# An antibody Fv against a DUF2442 domain-containing protein

Target, a DUF2442 domain-containing protein from Martelella sp. AD-3: MVSVGRRVPRLAAVEPREGRKLFVRFDDGREKTVDLAPALESRRLYKPLREDDALFRSFRINEYRNAIEWNDALDFSAMWLEALPPSEFTNDDFHSTMERQDRSEP

Starting Fv: VH: QVQLQQSGAELMKPGASVKISCKATGYDFTSYEMAWVKQRPGHGLEWIGEIDIEDGETNYNEKFKGKATFTADTSSNTAYMQLSSLTSEDSAVYYCARIDDHDGGLEYWGQGTTLTVSS VL: DIQMTQTTSSLSASLGDRVTISCRASQDVVFALNWYQQKPDGTVKLLIYYNYKLASGVPSRFSGSGSGTDYSLTISNLEQEDIATYFCQQSLRLPFTFGGGTKLEIK

Backbone model:
């Protein structure tokens, strides 16, 4: 039985980052980058996703935008993504690092 | 019928090591992970970690890294936990339990093994 | 790590009563919450998994409910064999963590 009254978040975009991190945007405009590794480690059924980078990166948002899916066999709900803590890494961190070392300025 | 039969109670001295066994019957041993759980009076239940029986992959609670080591012998359908450098804080009842692949529930439990560490 | 809290450490009730045991998580655990019964002899069994699903062989007088950070185990029509300590456990992510337990006694 699914608990009644909990709003189901919907995914607008999901993009892979390094390792098992995903950038996530919800329909209401919230964004974050989350690390799925501890969640993937919590279930034996996710073992292929832990062991195969290409498989992990092959996810797609399902038709109802309430989960991401892999090969029609595995999924990970938007509710779970919403509950995961944000990662510390951001685009600003990458740009700042690049600016100090590799930036070409006009 | 799934059964997990643990080895008997242990009385140990500080600084020693002990190995607790958990023999599985009634299911395909290599198809599941095995968890280990510690229970001390006043501290409730603590998840020590788990081992995937198929390939030996382990996950340890950070609190128990260096303390606990998991192994398994698929020829005897037995999982093991070794506790090293024993102290009085290791005195507890220890359980093995089979983990469900989908929800992380500890579906079947062993009967428990009491460990007493005293000088 | 996700901290699980059962603020009621012990509870007394009469046979036939409806009893509710509470469990609070330090963050949303998205229904990844399991309940266990430990009998006085040390025997442990899974009662409820994924918040609301009844484990095999568990009487229907046991039920789970809740969402987000707040979860409950309800025992309707309390029976003598329900003398036990009840633990919640989150399985959202490693490391798995348990509540401190609620000991149920029958008057």

Residues are numbered sequentially along each chain, without an antibody numbering scheme. All structures and outcomes here came from modelling and remain unconfirmed by experiment.

The site included a basic stretch of the target, where loop residues R43 and R44 lay near helical K47. Acidic heavy CDR-H2 faced R44 and K47, while CDR-H3 met R43, R44 and L45. The light chain reached target S42, R6 and a helical patch containing M79, W80 and A83.

## CDR-H2 and the light-chain loops

Step 1 combined heavy D52→Q with light L94→W, and predicted binding was far weaker than for the starting design. Heavy D52 had formed salt bridges with target R44 and K47, while light L94 had rested against target E41 and S42. The variant could not be placed reliably, leaving lost charge and added bulk as possible explanations.

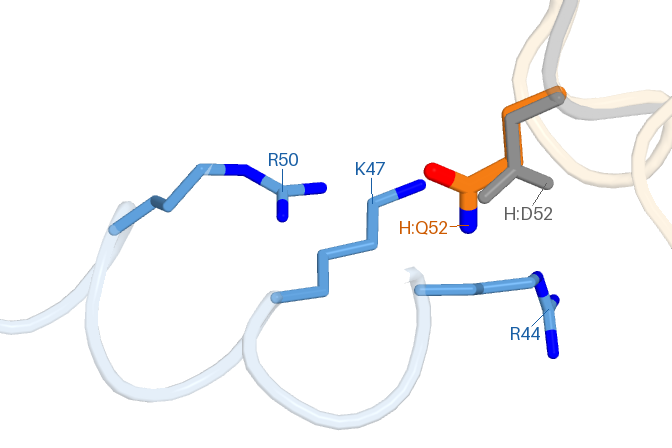
Heavy D52→Q near target R44, K47 and R50, overlaid on the earlier pose, with the old side chain gray, the new one orange and target residues blue. These views use one predicted model apiece and draw its polar contacts as dashes; the description keeps to bonds found in a majority of the models.

In step 2, light F31→D and light L92→F were predicted to strengthen binding. Light F31 had only grazed target S3 and M79, and the aspartate made no lasting contact. Light L92 had leaned on target W80; phenylalanine also reached A83 and L84 and made a backbone hydrogen bond to W80. Broader hydrophobic coverage was the likelier explanation, though neither replacement was tested alone. This design became the current lead.

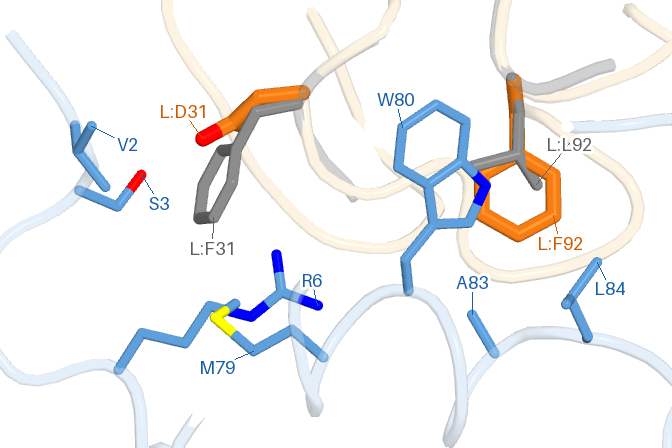
Light L92→F and F31→D with target S3, M79, W80, A83 and L84.

Light Y52→N with light F92→D, in step 3, scored below the current lead. Light position 52 lost its faint contact with target V2. Light D92 hydrogen-bonded to target W80 and, through backbone, to S42, but no longer covered A83 or L84. Polar contacts apparently made a poor substitute for a ring on this nonpolar surface.

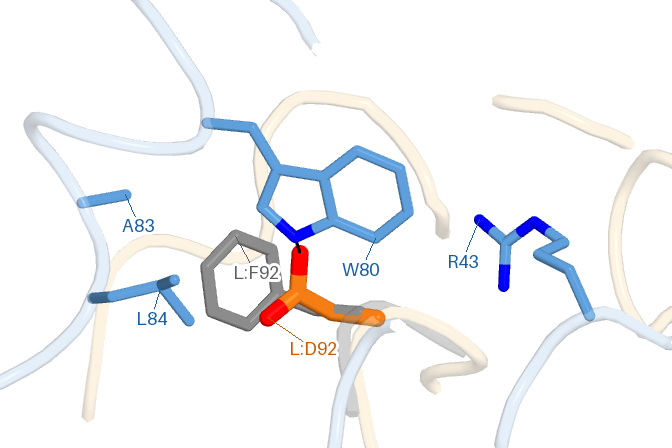
Light F92→D beside target W80, A83 and L84.

## Around target R43, R44 and R6

Step 4 paired heavy G105→A with light A32→E and left predicted affinity about the same. Heavy position 105 had no persistent target contact in either form. Light A32 had brushed target R43, and glutamate formed a salt bridge there. Burying charges costs hydration, which may have offset the attraction, and heavy D101 also lost a backbone hydrogen bond to target R44. Neither replacement was kept.

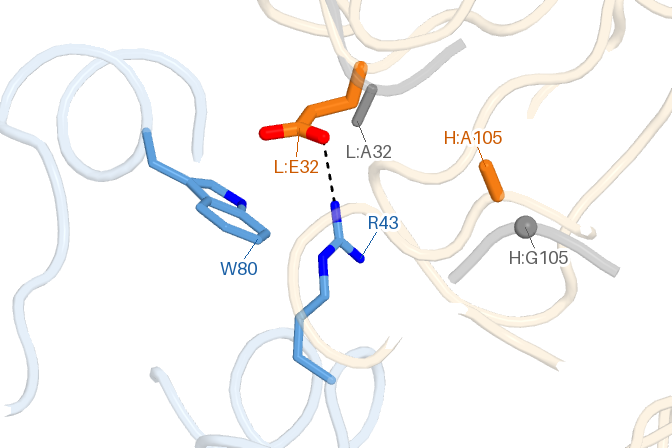
Light A32→E and heavy G105→A, shown with target R43 and W80.

With heavy D103→K and light D28→Q in step 5, predicted affinity was much lower. Light Q28 still touched target A83 but lacked the aspartate's salt bridge to R6. Heavy K103 lost a marginal contact with target R43 and introduced positive charge near a basic loop, while neighboring heavy D101 and H102 lost backbone hydrogen bonds. Either charge change could have contributed.

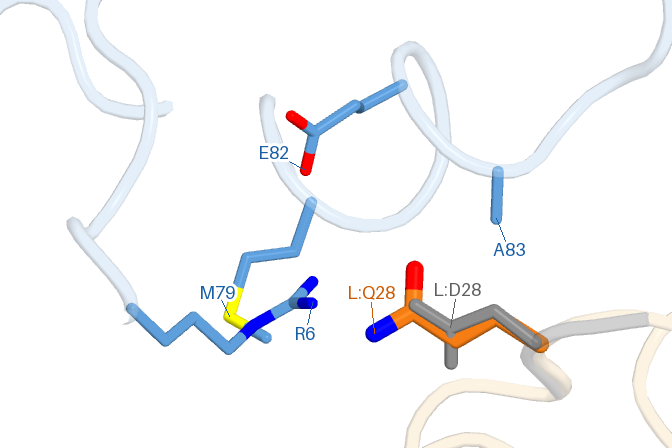
Light D28→Q near target R6 and A83.

Step 6, heavy D52→S plus light Y52→W, scored far below the current lead. The heavy-chain serine only skimmed target K47, giving up the salt bridges to R44 and K47. The light-chain tryptophan settled against target M1, where tyrosine had grazed V2. That peripheral contact seemed small compensation for removing a carboxylate between basic side chains.

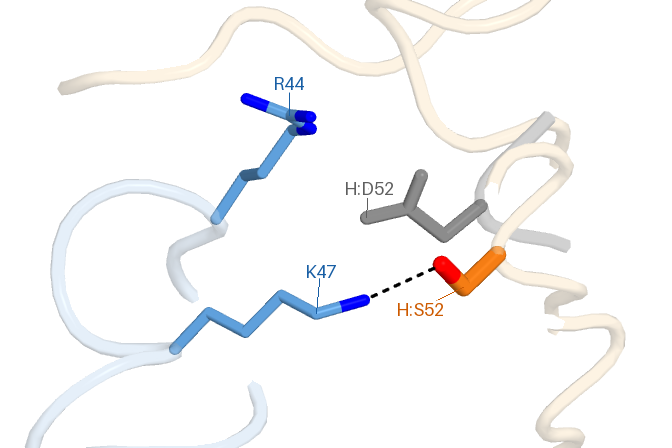
Heavy D52→S with target R44 and K47.

Heavy D52→Y and light D28→N were predicted to weaken binding sharply in step 7. Tyrosine still lay against target R44 and asparagine against A83, but the salt bridges from both positions disappeared. Heavy D55 picked up target R44 as heavy E54 released it. Asparagine is nearly the shape of aspartate, so any cost at light position 28 probably reflected charge.

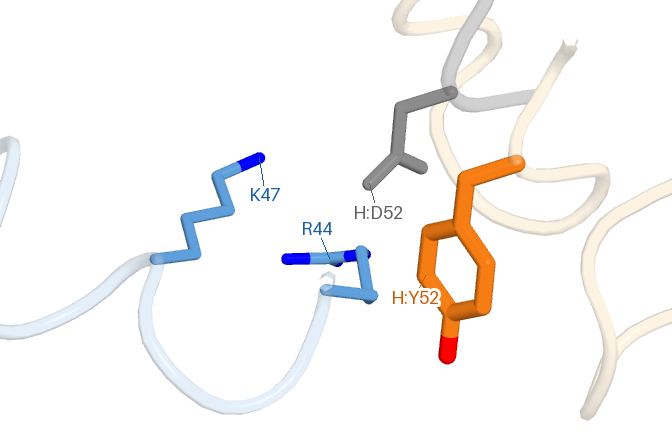
Heavy D52→Y beside target R44 and K47.

## CDR-H3 and the surrounding loops

Predicted binding was stronger in step 8, with heavy H102→E and heavy D103→N. Their own contacts hardly changed: position 102 kept its backbone hydrogen bond to target R43 and its contact with L45, and position 103 remained at the fringe of R43. Light Y50 and S91, however, gained hydrogen bonds to that arginine. Moving the negative charge along the loop may have settled R43, although the contacts did not show how. Both replacements entered the current lead.

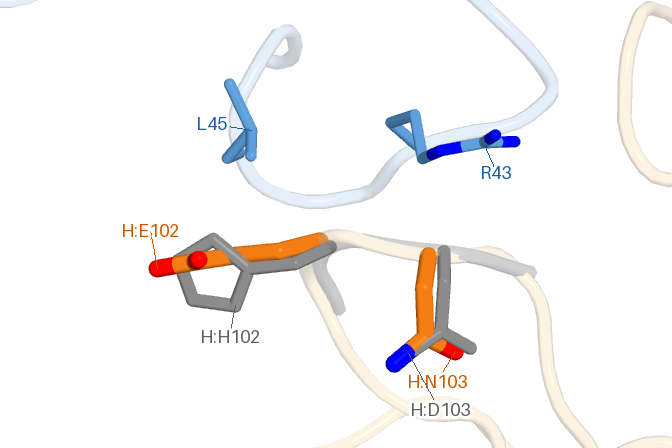
Heavy H102→E and D103→N near target R43 and L45.

Step 9 introduced heavy E33→K and light Y50→F, and predicted affinity was lower. Like the glutamate, heavy K33 lay against target R44. It added a hydrogen bond to the backbone of target E41 but brought positive charge close to R50. Light F50 lacked the hydroxyl for bonding to target R43, and light S91 also lost a hydrogen bond there. Repulsion and a less supported arginine were both plausible costs.

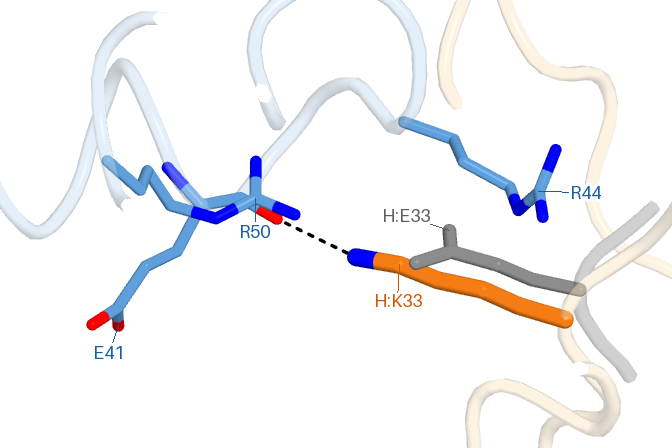
Heavy E33→K among target E41, R44 and R50.

Heavy D55→E together with heavy G104→Y scored well below the current lead in step 10. The longer acid kept its salt bridge to target K47 and stayed near acidic E51. Where glycine had scarcely met the target, tyrosine pressed against S42, R43 and R44 and hydrogen-bonded to the backbone of R44 and L45. Meanwhile, heavy D52 and D101 lost their close packing with target R44, and D101 its backbone bond to it. The ring may have displaced better interactions than it supplied.

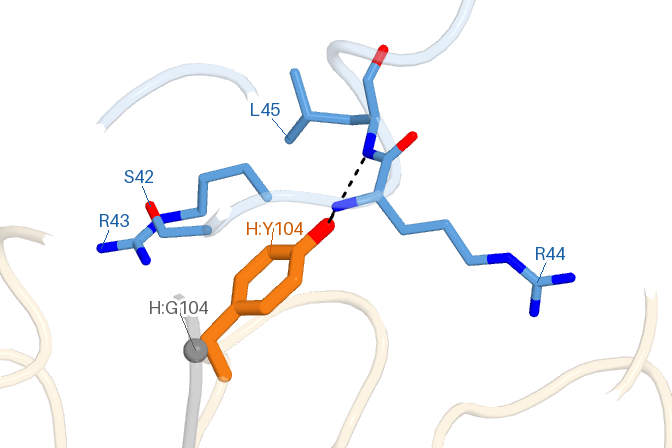
Heavy G104→Y along target S42, R43, R44 and L45.

In step 11, light D28→G and light Y50→F were predicted to weaken binding greatly. Glycine gave up the salt bridge to target R6 and most contact with A83, while phenylalanine again dropped the hydrogen bond to R43. The decline exceeded that in step 9, which shared light Y50→F, pointing toward light D28 without isolating it.

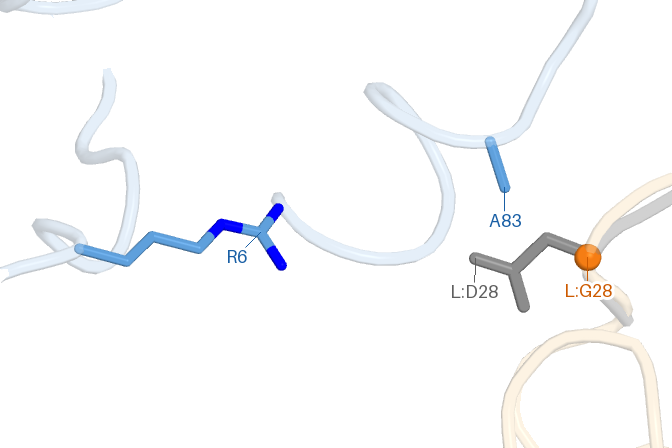
Light D28→G with target R6 and A83.

Step 12 tried heavy E102→P with light L94→T, and predicted binding was much weaker. Heavy E102 had made a backbone hydrogen bond to target R43, and light L94 had covered target E41 and S42. No dependable pose emerged. Proline restricts the backbone and has no amide hydrogen, while threonine offers less nonpolar surface than leucine, so either might have unsettled the fit.

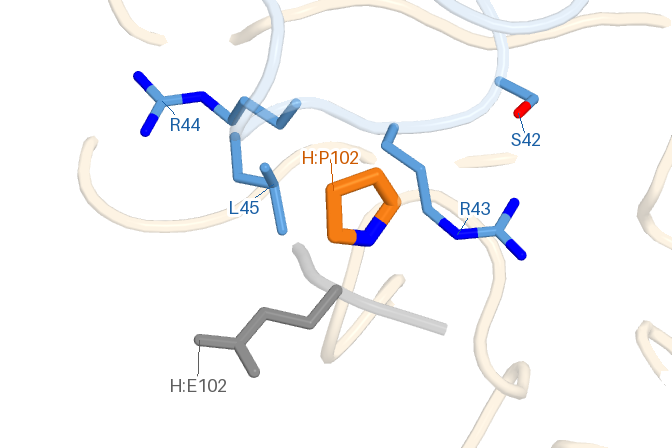
Heavy E102→P overlaid on the earlier pose, near target S42, R43, R44 and L45.

## Target R43, W80 and their neighbors

Light A32→W and light S91→A, in step 13, scored above the current lead. Alanine at light position 32 had hardly reached target R43 and W80, whereas tryptophan lay against both. Light A91 kept the backbone hydrogen bond to R43 while losing the one from the serine hydroxyl. An indole can stack with both arginine and aromatic rings, so it may have filled this space better than alanine or the glutamate of step 4. Heavy N59 also gained a hydrogen bond to target E41. The pair was carried forward.

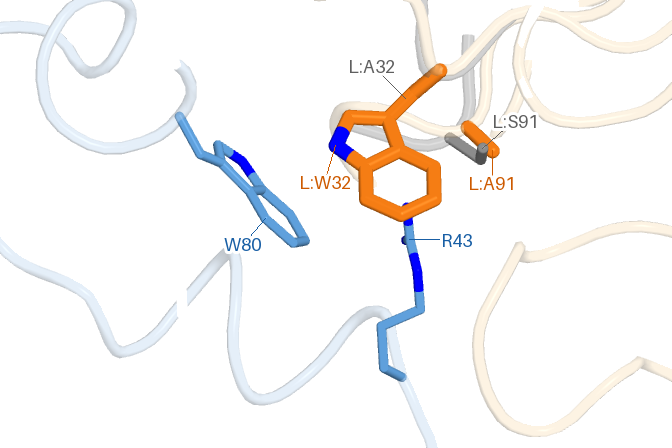
Light S91→A and A32→W with target R43 and W80.

Predicted affinity was lower for step 14, heavy D101→Y with light F92→D. Heavy Y101 preserved the backbone hydrogen bonds to target R44 and L45 and added packing with L45, but removed an acid beside R44. Light D92 traded the ring's coverage of target W80, A83 and L84 for a hydrogen bond to W80. The echo of step 3 suggested a cost at light position 92 and left the tyrosine's effect uncertain.

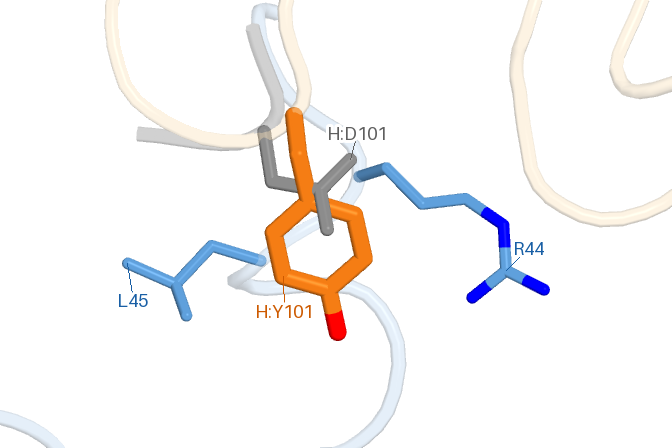
Heavy D101→Y beside target R44 and L45.

Step 15 brought heavy D52→A and light D28→Y, which scored far below the current lead. Alanine still touched target R44 and tyrosine lay against A83, but the salt bridges from these positions to R44, K47 and R6 were gone. The pose shifted, and heavy D55 and E57 paired with target R44, apparently without making up for the missing aspartates.

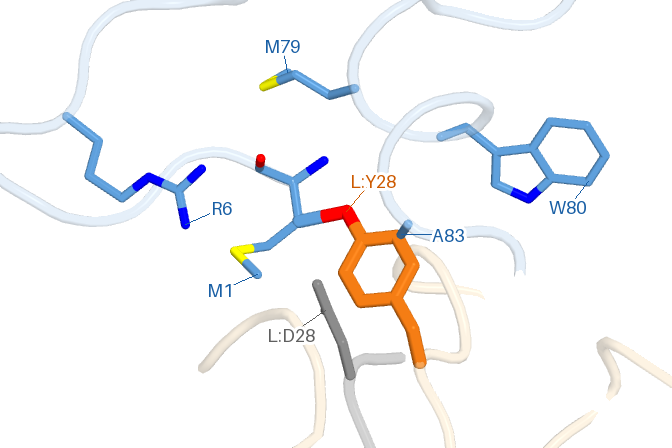
Light D28→Y near target R6, M79, W80 and A83.

## The interface as a whole

The best design came from step 13, with predicted binding far stronger than at the start and a confidently modelled interface. It carried light F31→D, A32→W, S91→A and L92→F, plus heavy H102→E and D103→N. In this model, light D31 also hydrogen-bonded to target S3.

Its sequence: VH: QVQLQQSGAELMKPGASVKISCKATGYDFTSYEMAWVKQRPGHGLEWIGEIDIEDGETNYNEKFKGKATFTADTSSNTAYMQLSSLTSEDSAVYYCARIDDENGGLEYWGQGTTLTVSS VL: DIQMTQTTSSLSASLGDRVTISCRASQDVVDWLNWYQQKPDGTVKLLIYYNYKLASGVPSRFSGSGSGTDYSLTISNLEQEDIATYFCQQAFRLPFTFGGGTKLEIK

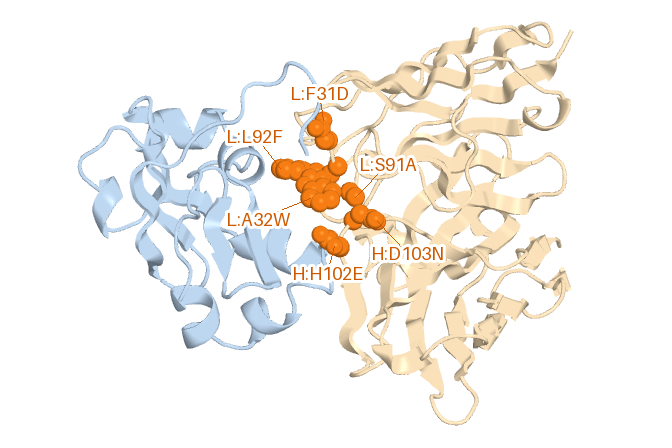
The whole final complex, with the target pale blue, the binder pale orange and side chains differing from the start as orange spheres.

The predictions favored acids facing the target's basic residues: heavy D52 at R44 and K47, supported by heavy E54 and D55, and light D28 at R6. Every variant lacking heavy D52 or light D28 scored far lower, though each carried a second replacement. They also favored aromatic rings around target W80, with light W32 reaching R43 and light F92 extending over A83 and L84.

Along target R43 to L45, the preferred design used backbone hydrogen bonds from heavy D101, heavy E102 and light A91, and it retained light Y50 and L94. With the same caution about paired replacements, the predictions argued against lysine near the target's arginines, aspartate at light position 92, proline at heavy position 102 and a bulky ring at heavy position 104.